Designing a nanobody against a Prevotella anti-sigma factor antagonist

The target is an anti-sigma factor antagonist from an unclassified Prevotella, or possibly one domain of it: MDFEVYQIGEQLDSFNSQEVQDGIKAIMDKGSNVVIDMTACDYISSTGLRVLLYSKKVTAAKGLNLYLVGVRDKVKDVMEVTGFNTFFESFSTMEECMEKVKE

The starting binder is a nanobody (VHH): EVQLVESGGGLVRAGGSLRLSCAASLRDSDDEFRSIGWFRQDPGKEREFVAAILLILDATSYPDSVKGRFTISKDNARNAVYLQMNNLKPEDTAVYYCAVADLSSTNVELYDYWGQGTQVTVSS

Predicted starting complex, target first:
Amino acid sequence: MDFEVYQIGEQLDSFNSQEVQDGIKAIMDKGSNVVIDMTACDYISSTGLRVLLYSKKVTAAKGLNLYLVGVRDKVKDVMEVTGFNTFFESFSTMEECMEKVKE
Amino acid sequence: EVQLVESGGGLVRAGGSLRLSCAASLRDSDDEFRSIGWFRQDPGKEREFVAAILLILDATSYPDSVKGRFTISKDNARNAVYLQMNNLKPEDTAVYYCAVADLSSTNVELYDYWGQGTQVTVSS
């Protein structure tokens, strides 16, 4: 199963949302599944959540999978309050994610 | 500004069905990132979550009290969201409101725009 990892920095918000969206698009354009590594991410805004939703929509339309890794702390809380955690297949560690994608 | 108009309420016998409609004026580029929800309110009580759909993913949510009996759906051609209510029970009697939130939520406090409400009465 082909996949590529895109790592989110310290935040995902309106200041970097276009850069992140472009990076994820480049992976999808290659026909690769997407792993979004959020282990370094301490903050996500509503604009950032929209990037994740849009990426989920586009990967599904292309028959690709999208996975989240390392959603934690305040970011995890935001996703749980909004119900976002139900839309994404998420793993605590990259190792767990890699075991799933090898199946 | 979001404008919401509910319709389809009425009187029905227990076991019957109704379909509620919510006409929503969602016309900007951010509309797909919104959820449309249905809530209901008994006299003297707070509004209760009934169903929601996150438009970008067509992802639906229901509480256990209505799961399997109620279905939320959207019709992009008519810019409308529907609540199909089957196997209605007297305890489903309430005023039903549609509402809009940014992103997804089952929490009534996160819904910013509300319709006028439509009465549903289920007789035994």

The site is mostly helical. Target L49, L53, V81, F84 and F87 provide hydrophobic surface, R50, K56 and K57 carry positive charge, and S46, Y54, T82 and the loop residue G83 complete it. The nanobody meets it with all three binding loops, CDR1 to CDR3. Numbering is sequential along each chain and follows no antibody scheme.

The structures here are modeled, so read every effect on binding as a prediction, not a measurement. Mutations are always in the binder, and each mutant is built on and compared with the parent sequence, the best design so far.

1. L54P, I56L, L57P and S104D alter three CDR2 residues that together cover target L53, K56, K57 and F87, and a CDR3 serine hydrogen-bonded to the target's T82 backbone. The mutant looks like a far worse binder in the model. No reliable pose emerges. Two prolines may distort CDR2, but the four effects cannot be separated.

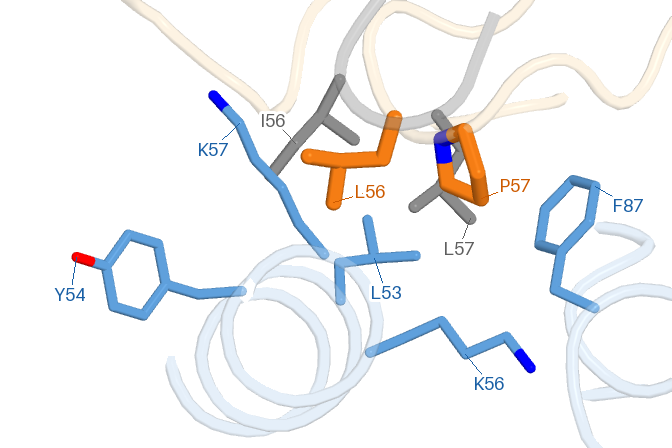
I56L and L57P overlaid on the parent pose, with old side chains gray, new ones orange, and target residues, including L53, K57 and F87, blue. Only one of the repeated predictions is pictured each time, with dashes for its possible hydrogen bonds; a bond that most other predictions lack is treated as absent in the text.

2. D102E and S105G change CDR3, where D102 forms a salt bridge with target R50 and S105 grazes target T82. Predicted affinity is roughly maintained, and the parent sequence stays. The longer acid keeps the salt bridge, while binder S104 loses its hydrogen bond at little apparent cost.

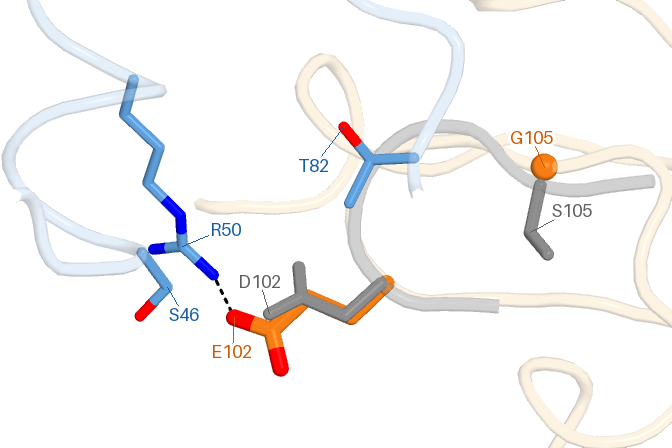
D102E and S105G with target S46, R50 and T82.

3. F33I, L57I, D102L and S105T span all three loops. In CDR1, F33 lies against target R50 and L53, and D102 pairs with the same arginine. Modeling suggests much poorer binding. The binder cannot be placed with confidence, perhaps because target R50 loses both an aromatic neighbor and a countercharge.

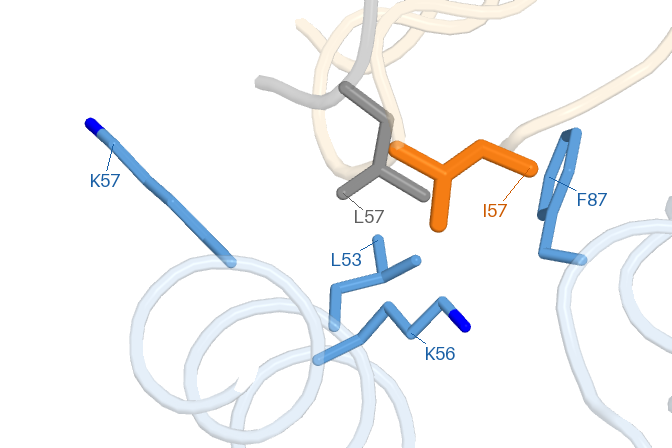
L57I overlaid on the parent pose, with target L53, K56, K57 and F87.

4. S105I replaces the serine that only brushes target T82. It leaves the predicted hold on the target much tighter, and this mutant becomes the parent sequence. I105 rests on target G83 and F87 and forms a backbone-to-backbone hydrogen bond with T82. Nearby, binder L54 trades target L53 for F84, binder L103 trades target L49 for R50, and binder N107 bonds to the target's V81 backbone as S104 loses its bond. The larger nonpolar side chain probably covers surface that serine left open.

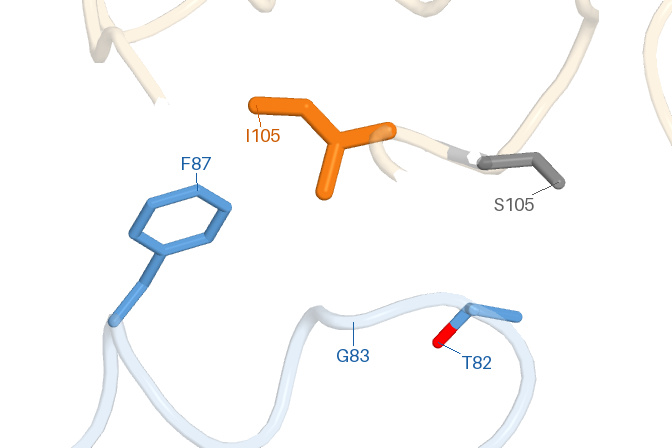
S105I with target T82, G83 and F87.

5. F33Y adds a hydroxyl to the ring lying on target R50 and L53. It is computed to be about binding-neutral and is not kept. Tyrosine makes the same contacts, which suggests that the ring does the work.

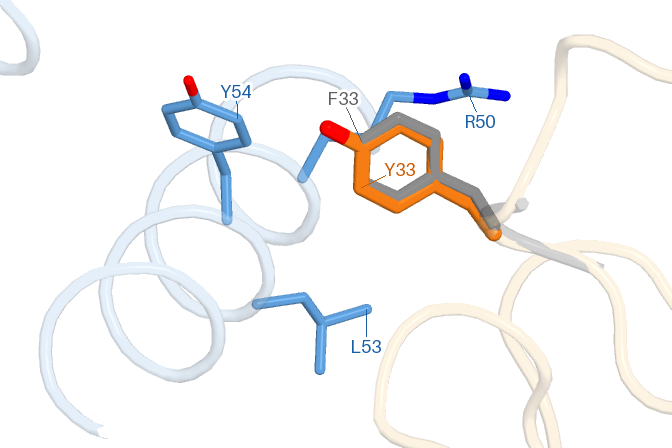
F33Y with target R50, L53 and Y54.

6. D102N and L103G change the acid paired with target R50 and the leucine touching target S46, R50 and F84. The computed outcome is strongly negative for binding. N102 hardly reaches R50, and G103 only skims target T82 and F84. Lost charge, lost packing and a floppier loop could all contribute.

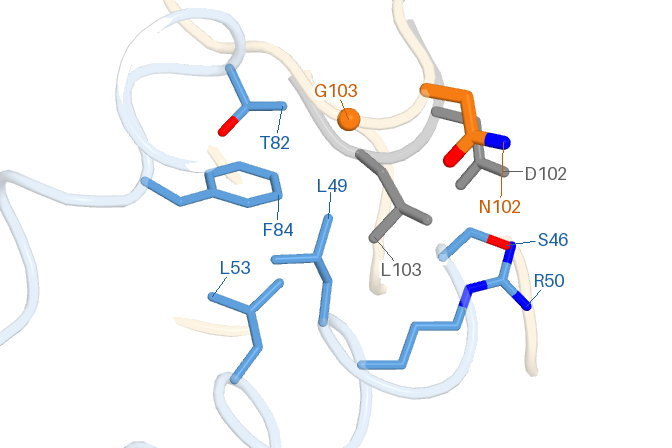
L103G and D102N with target residues including S46, R50 and F84.

7. L57F, A59L, S104Y and T106V alter two CDR2 residues touching target F87 and two CDR3 residues at the edge of target T82. In the model this looks like a far worse binder. It has no dependable pose, possibly because three larger side chains crowd the interface.

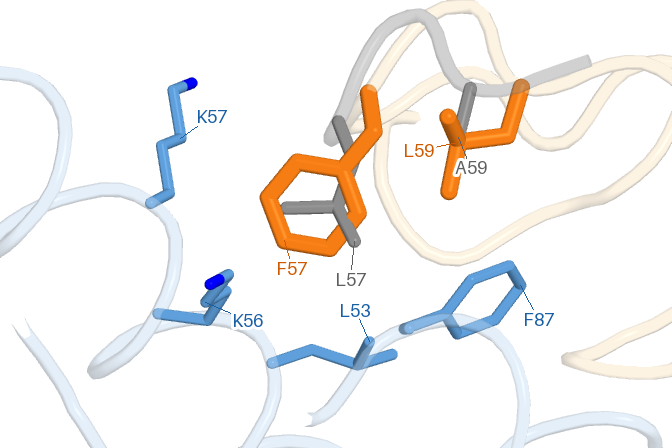
L57F and A59L with target L53, K56, K57 and F87.

8. F33L and I56V shrink two side chains that both touch target L53. Predicted affinity drops sharply. L33 keeps target R50 and V56 keeps target K57, but neither still packs against L53. Uncovering that leucine is a likely cause.

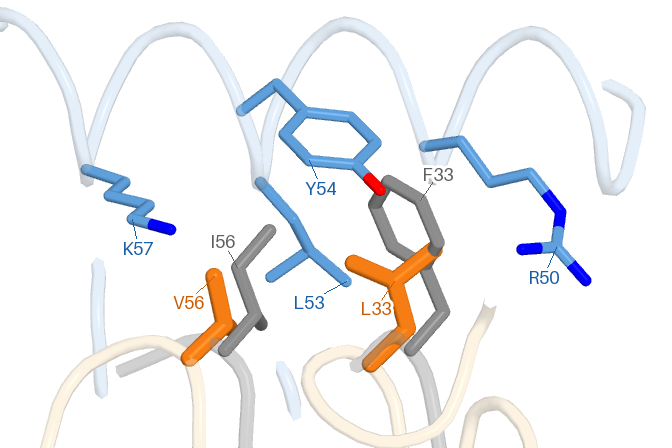
F33L and I56V with target R50, L53, Y54 and K57.

9. L54W and I105Y put aromatic rings where L54 meets target F84 and F87 and I105 meets target T82, G83 and F87. Modeling suggests much poorer binding. No trustworthy pose results, and the space around F87 may be too tight for one or both rings.

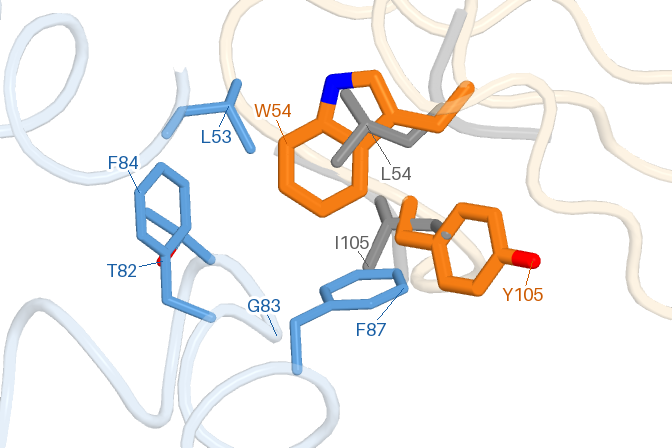
L54W and I105Y with target residues including G83, F84 and F87.

10. L103I moves the branch point of the side chain lying on target S46, R50 and F84. The predicted hold is looser. Of these contacts I103 keeps only S46, and binder D102 loses its salt bridge, although binder I56 gains target Y54. The two residues are isomers, so shape seems to matter here beyond hydrophobicity.

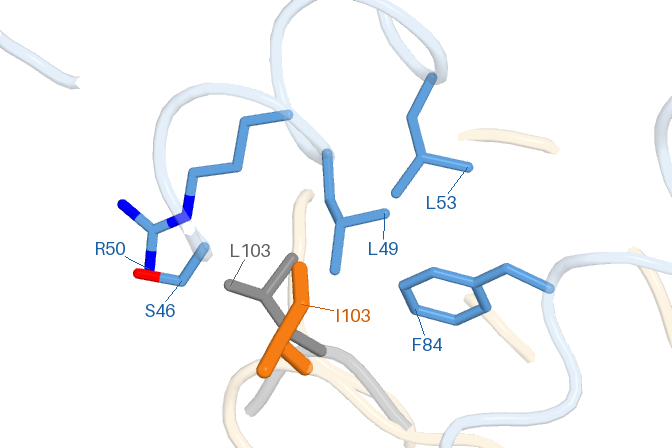
L103I with target residues including S46, R50 and F84.

11. A59E, L103E, N107R and L110R introduce four charges. A59 touches target F87, L103 reaches target F84, N107 bonds to target V81, and L110 brushes it. The set is a predicted loss for binding. E103 hydrogen-bonds to target S46 but gives up R50 and F84, R107 lacks the bond to V81, and binder D102 loses its salt bridge. The new polar contact apparently cannot repay these losses.

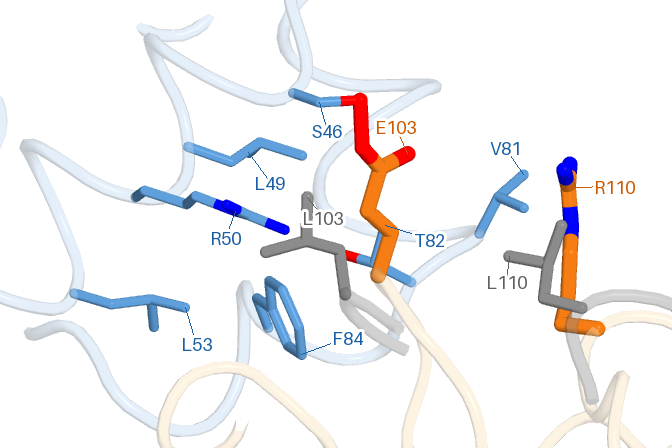
L103E and L110R with target residues including S46, R50, V81 and F84.

12. F33Y and N107Y change the ring on target R50 and L53 and the asparagine bonded to target V81. The computed outcome is negative for binding. Y33 keeps its contacts, while Y107 touches V81 without the hydrogen bond. Because F33Y alone is neutral on this parent sequence, N107Y is the likely cause.

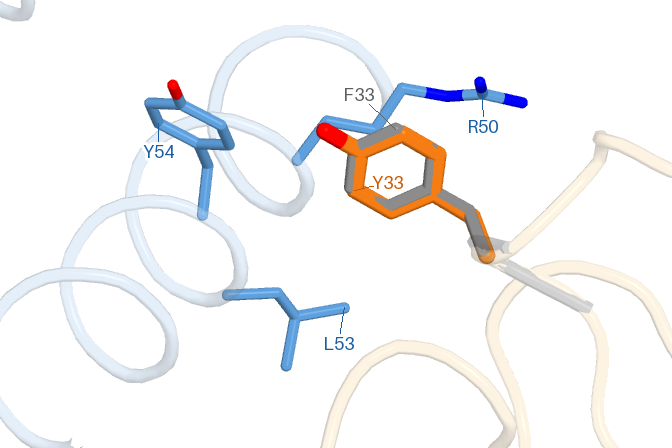
F33Y with target R50, L53 and Y54.

13. E32V and L57E replace the acid paired with target K57 and the leucine lying across target K56, K57 and F87. The mutant looks like a far worse binder in the model. Its pose is uncertain. An acid near lysines might seem attractive, but leucine probably suits their nonpolar stems and the phenyl ring, and losing E32 may also hurt.

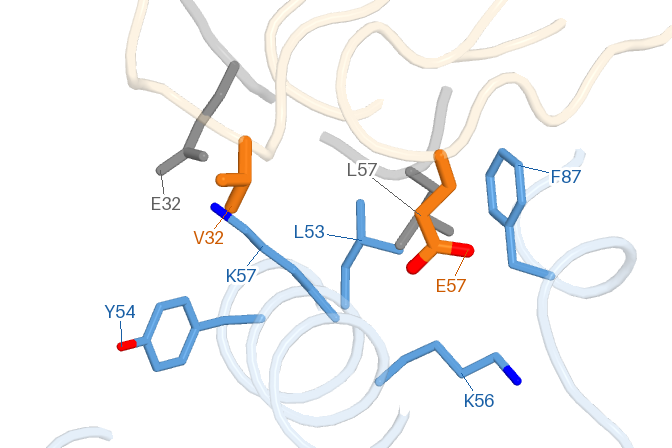
L57E and E32V with target residues including K56, K57 and F87.

14. D30Y, E32D, L57V and L110F change the acids paired with target R50 and K57, a leucine on target F87 and another near target V81. Predicted affinity falls steeply. With no reliable pose, contacts cannot show which mutation is responsible.

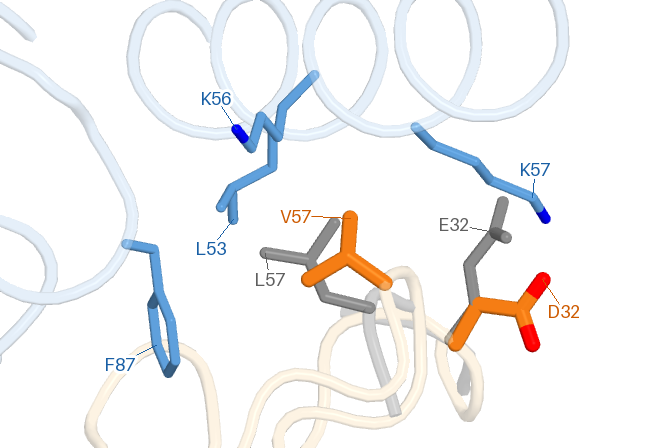
L57V and E32D with target L53, K56, K57 and F87.

15. S35T and D112Q alter CDR1 and CDR3 residues with no lasting target contact. Modeling suggests poorer binding. Neither new residue engages the target, yet binder N107 loses target V81 while binder I105 gains target F84. An indirect shift of CDR3 is plausible.

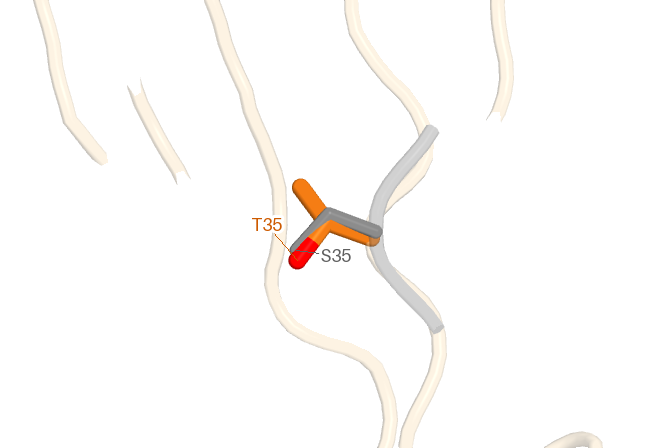
S35T, with no target residue close enough to be drawn.

16. F33E, I56W, L57D and L103M replace four hydrophobic residues that together cover much of the site, including target L53, F84 and F87. The predicted hold is far looser. No convincing pose appears, and burying two acids against nonpolar surface may be part of the reason.

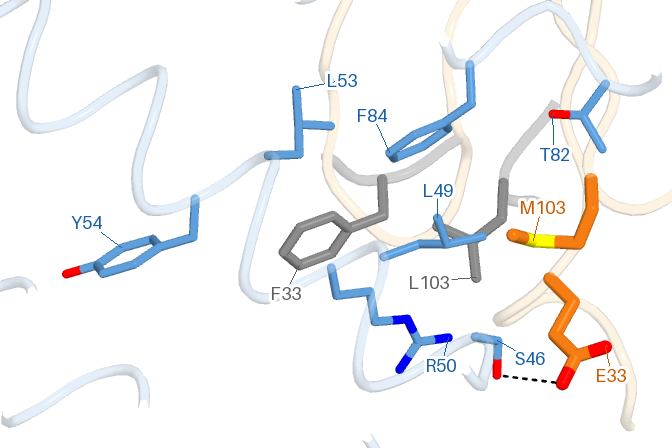
L103M and F33E with target residues including R50, L53 and F84.

17. D30E, F33Y, A59G and L110F change the acid and the ring at target R50, the alanine on target F87, and the leucine grazing target V81 and T82. The set is a predicted gain for binding and becomes the parent sequence. F110 now sits against V81 and Y33 keeps its contacts, while E30 has no stable partner and G59 scarcely reaches F87. Better coverage of V81 could explain the gain, although F110 is not tested alone.

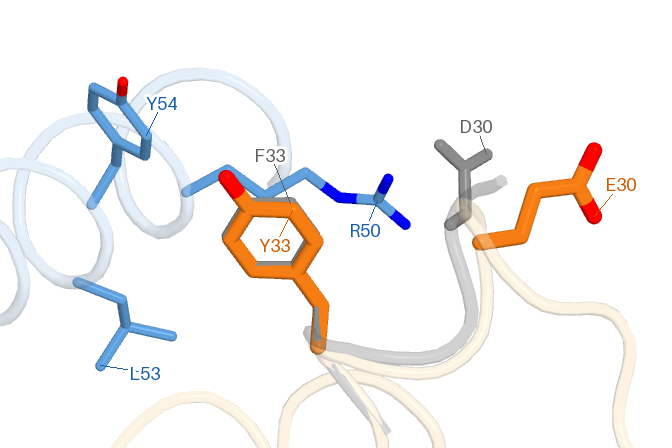
F33Y and D30E with target R50, L53 and Y54.

18. L57F and G59L enlarge the leucine on target K56, K57 and F87 and the glycine beside F87. The computed outcome is strongly negative for binding. As in mutant 7, which shares F57 and L59, the pose is unresolved, again suggesting crowding.

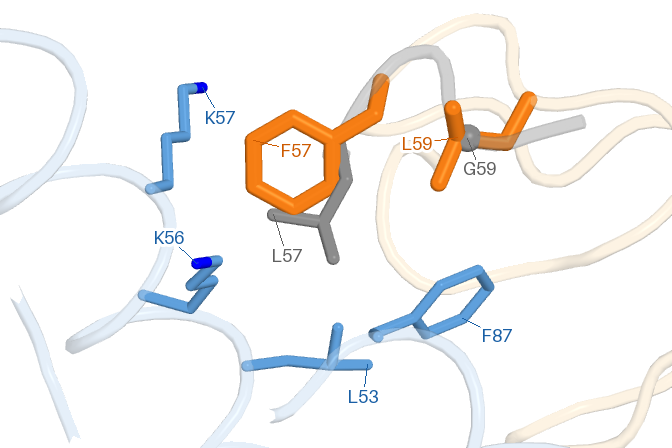
L57F and G59L with target L53, K56, K57 and F87.

19. D31A and D102Y remove one acid with no stable target contact and another paired with target R50. The mutant looks like a better binder in the model and becomes the parent sequence. Y102 hydrogen-bonds to R50, binder E30 now lies against that arginine, and A31 stays free. A charge at 102 thus seems dispensable when R50 has other partners, though either mutation could supply the gain.

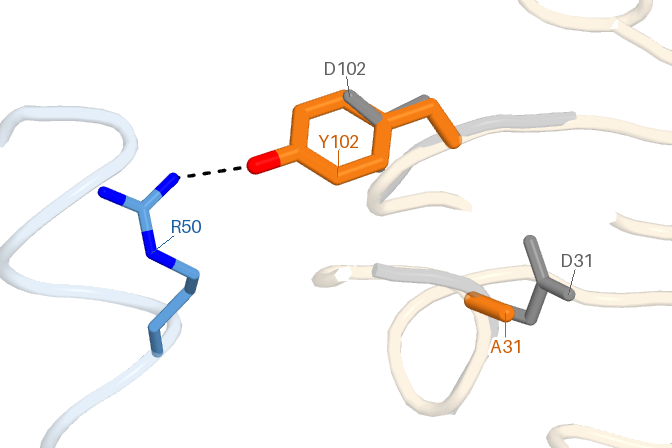
D102Y and D31A with target R50.

The best design is mutant 19, which carries D30E, D31A, F33Y, A59G, D102Y, S105I and L110F. It has a confidently modeled interface and is predicted to bind far better than the start.

Its sequence is: EVQLVESGGGLVRAGGSLRLSCAASLRDSEAEYRSIGWFRQDPGKEREFVAAILLILDGTSYPDSVKGRFTISKDNARNAVYLQMNNLKPEDTAVYYCAVAYLSITNVEFYDYWGQGTQVTVSS

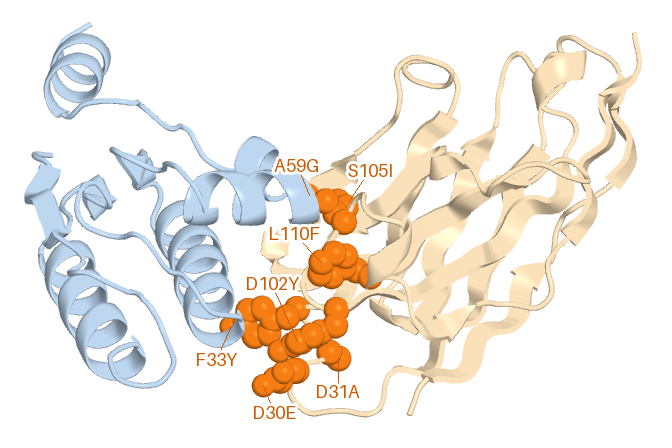
The final complex, with the target pale blue, the binder pale orange, and side chains that differ from the start as orange spheres.

The predictions favor a binder with a closely fitted aliphatic center: L54, L57, L103 and I105 around target F84 and F87, and I56 on target L53. Isoleucine at 105 and leucine at 103 have the clearest support, since single mutations test them. Beside this center, binder position 33 accepts phenylalanine or tyrosine, and target V81 is best served by binder N107 and, tentatively, F110. The target's positive charges favor polar partners. In the final model, binder E32 pairs with target K57, while target R50 takes a salt bridge from E30 and a hydrogen bond from Y102.

The predictions argue against prolines or acids in the hydrophobic center, bulky residues around target F87, and trimming binder positions 33 and 56 together. Every mutant that replaces L57 fares far worse, although each carries other mutations too. Even binder positions 35 and 112, which make no steady contact, deserve caution.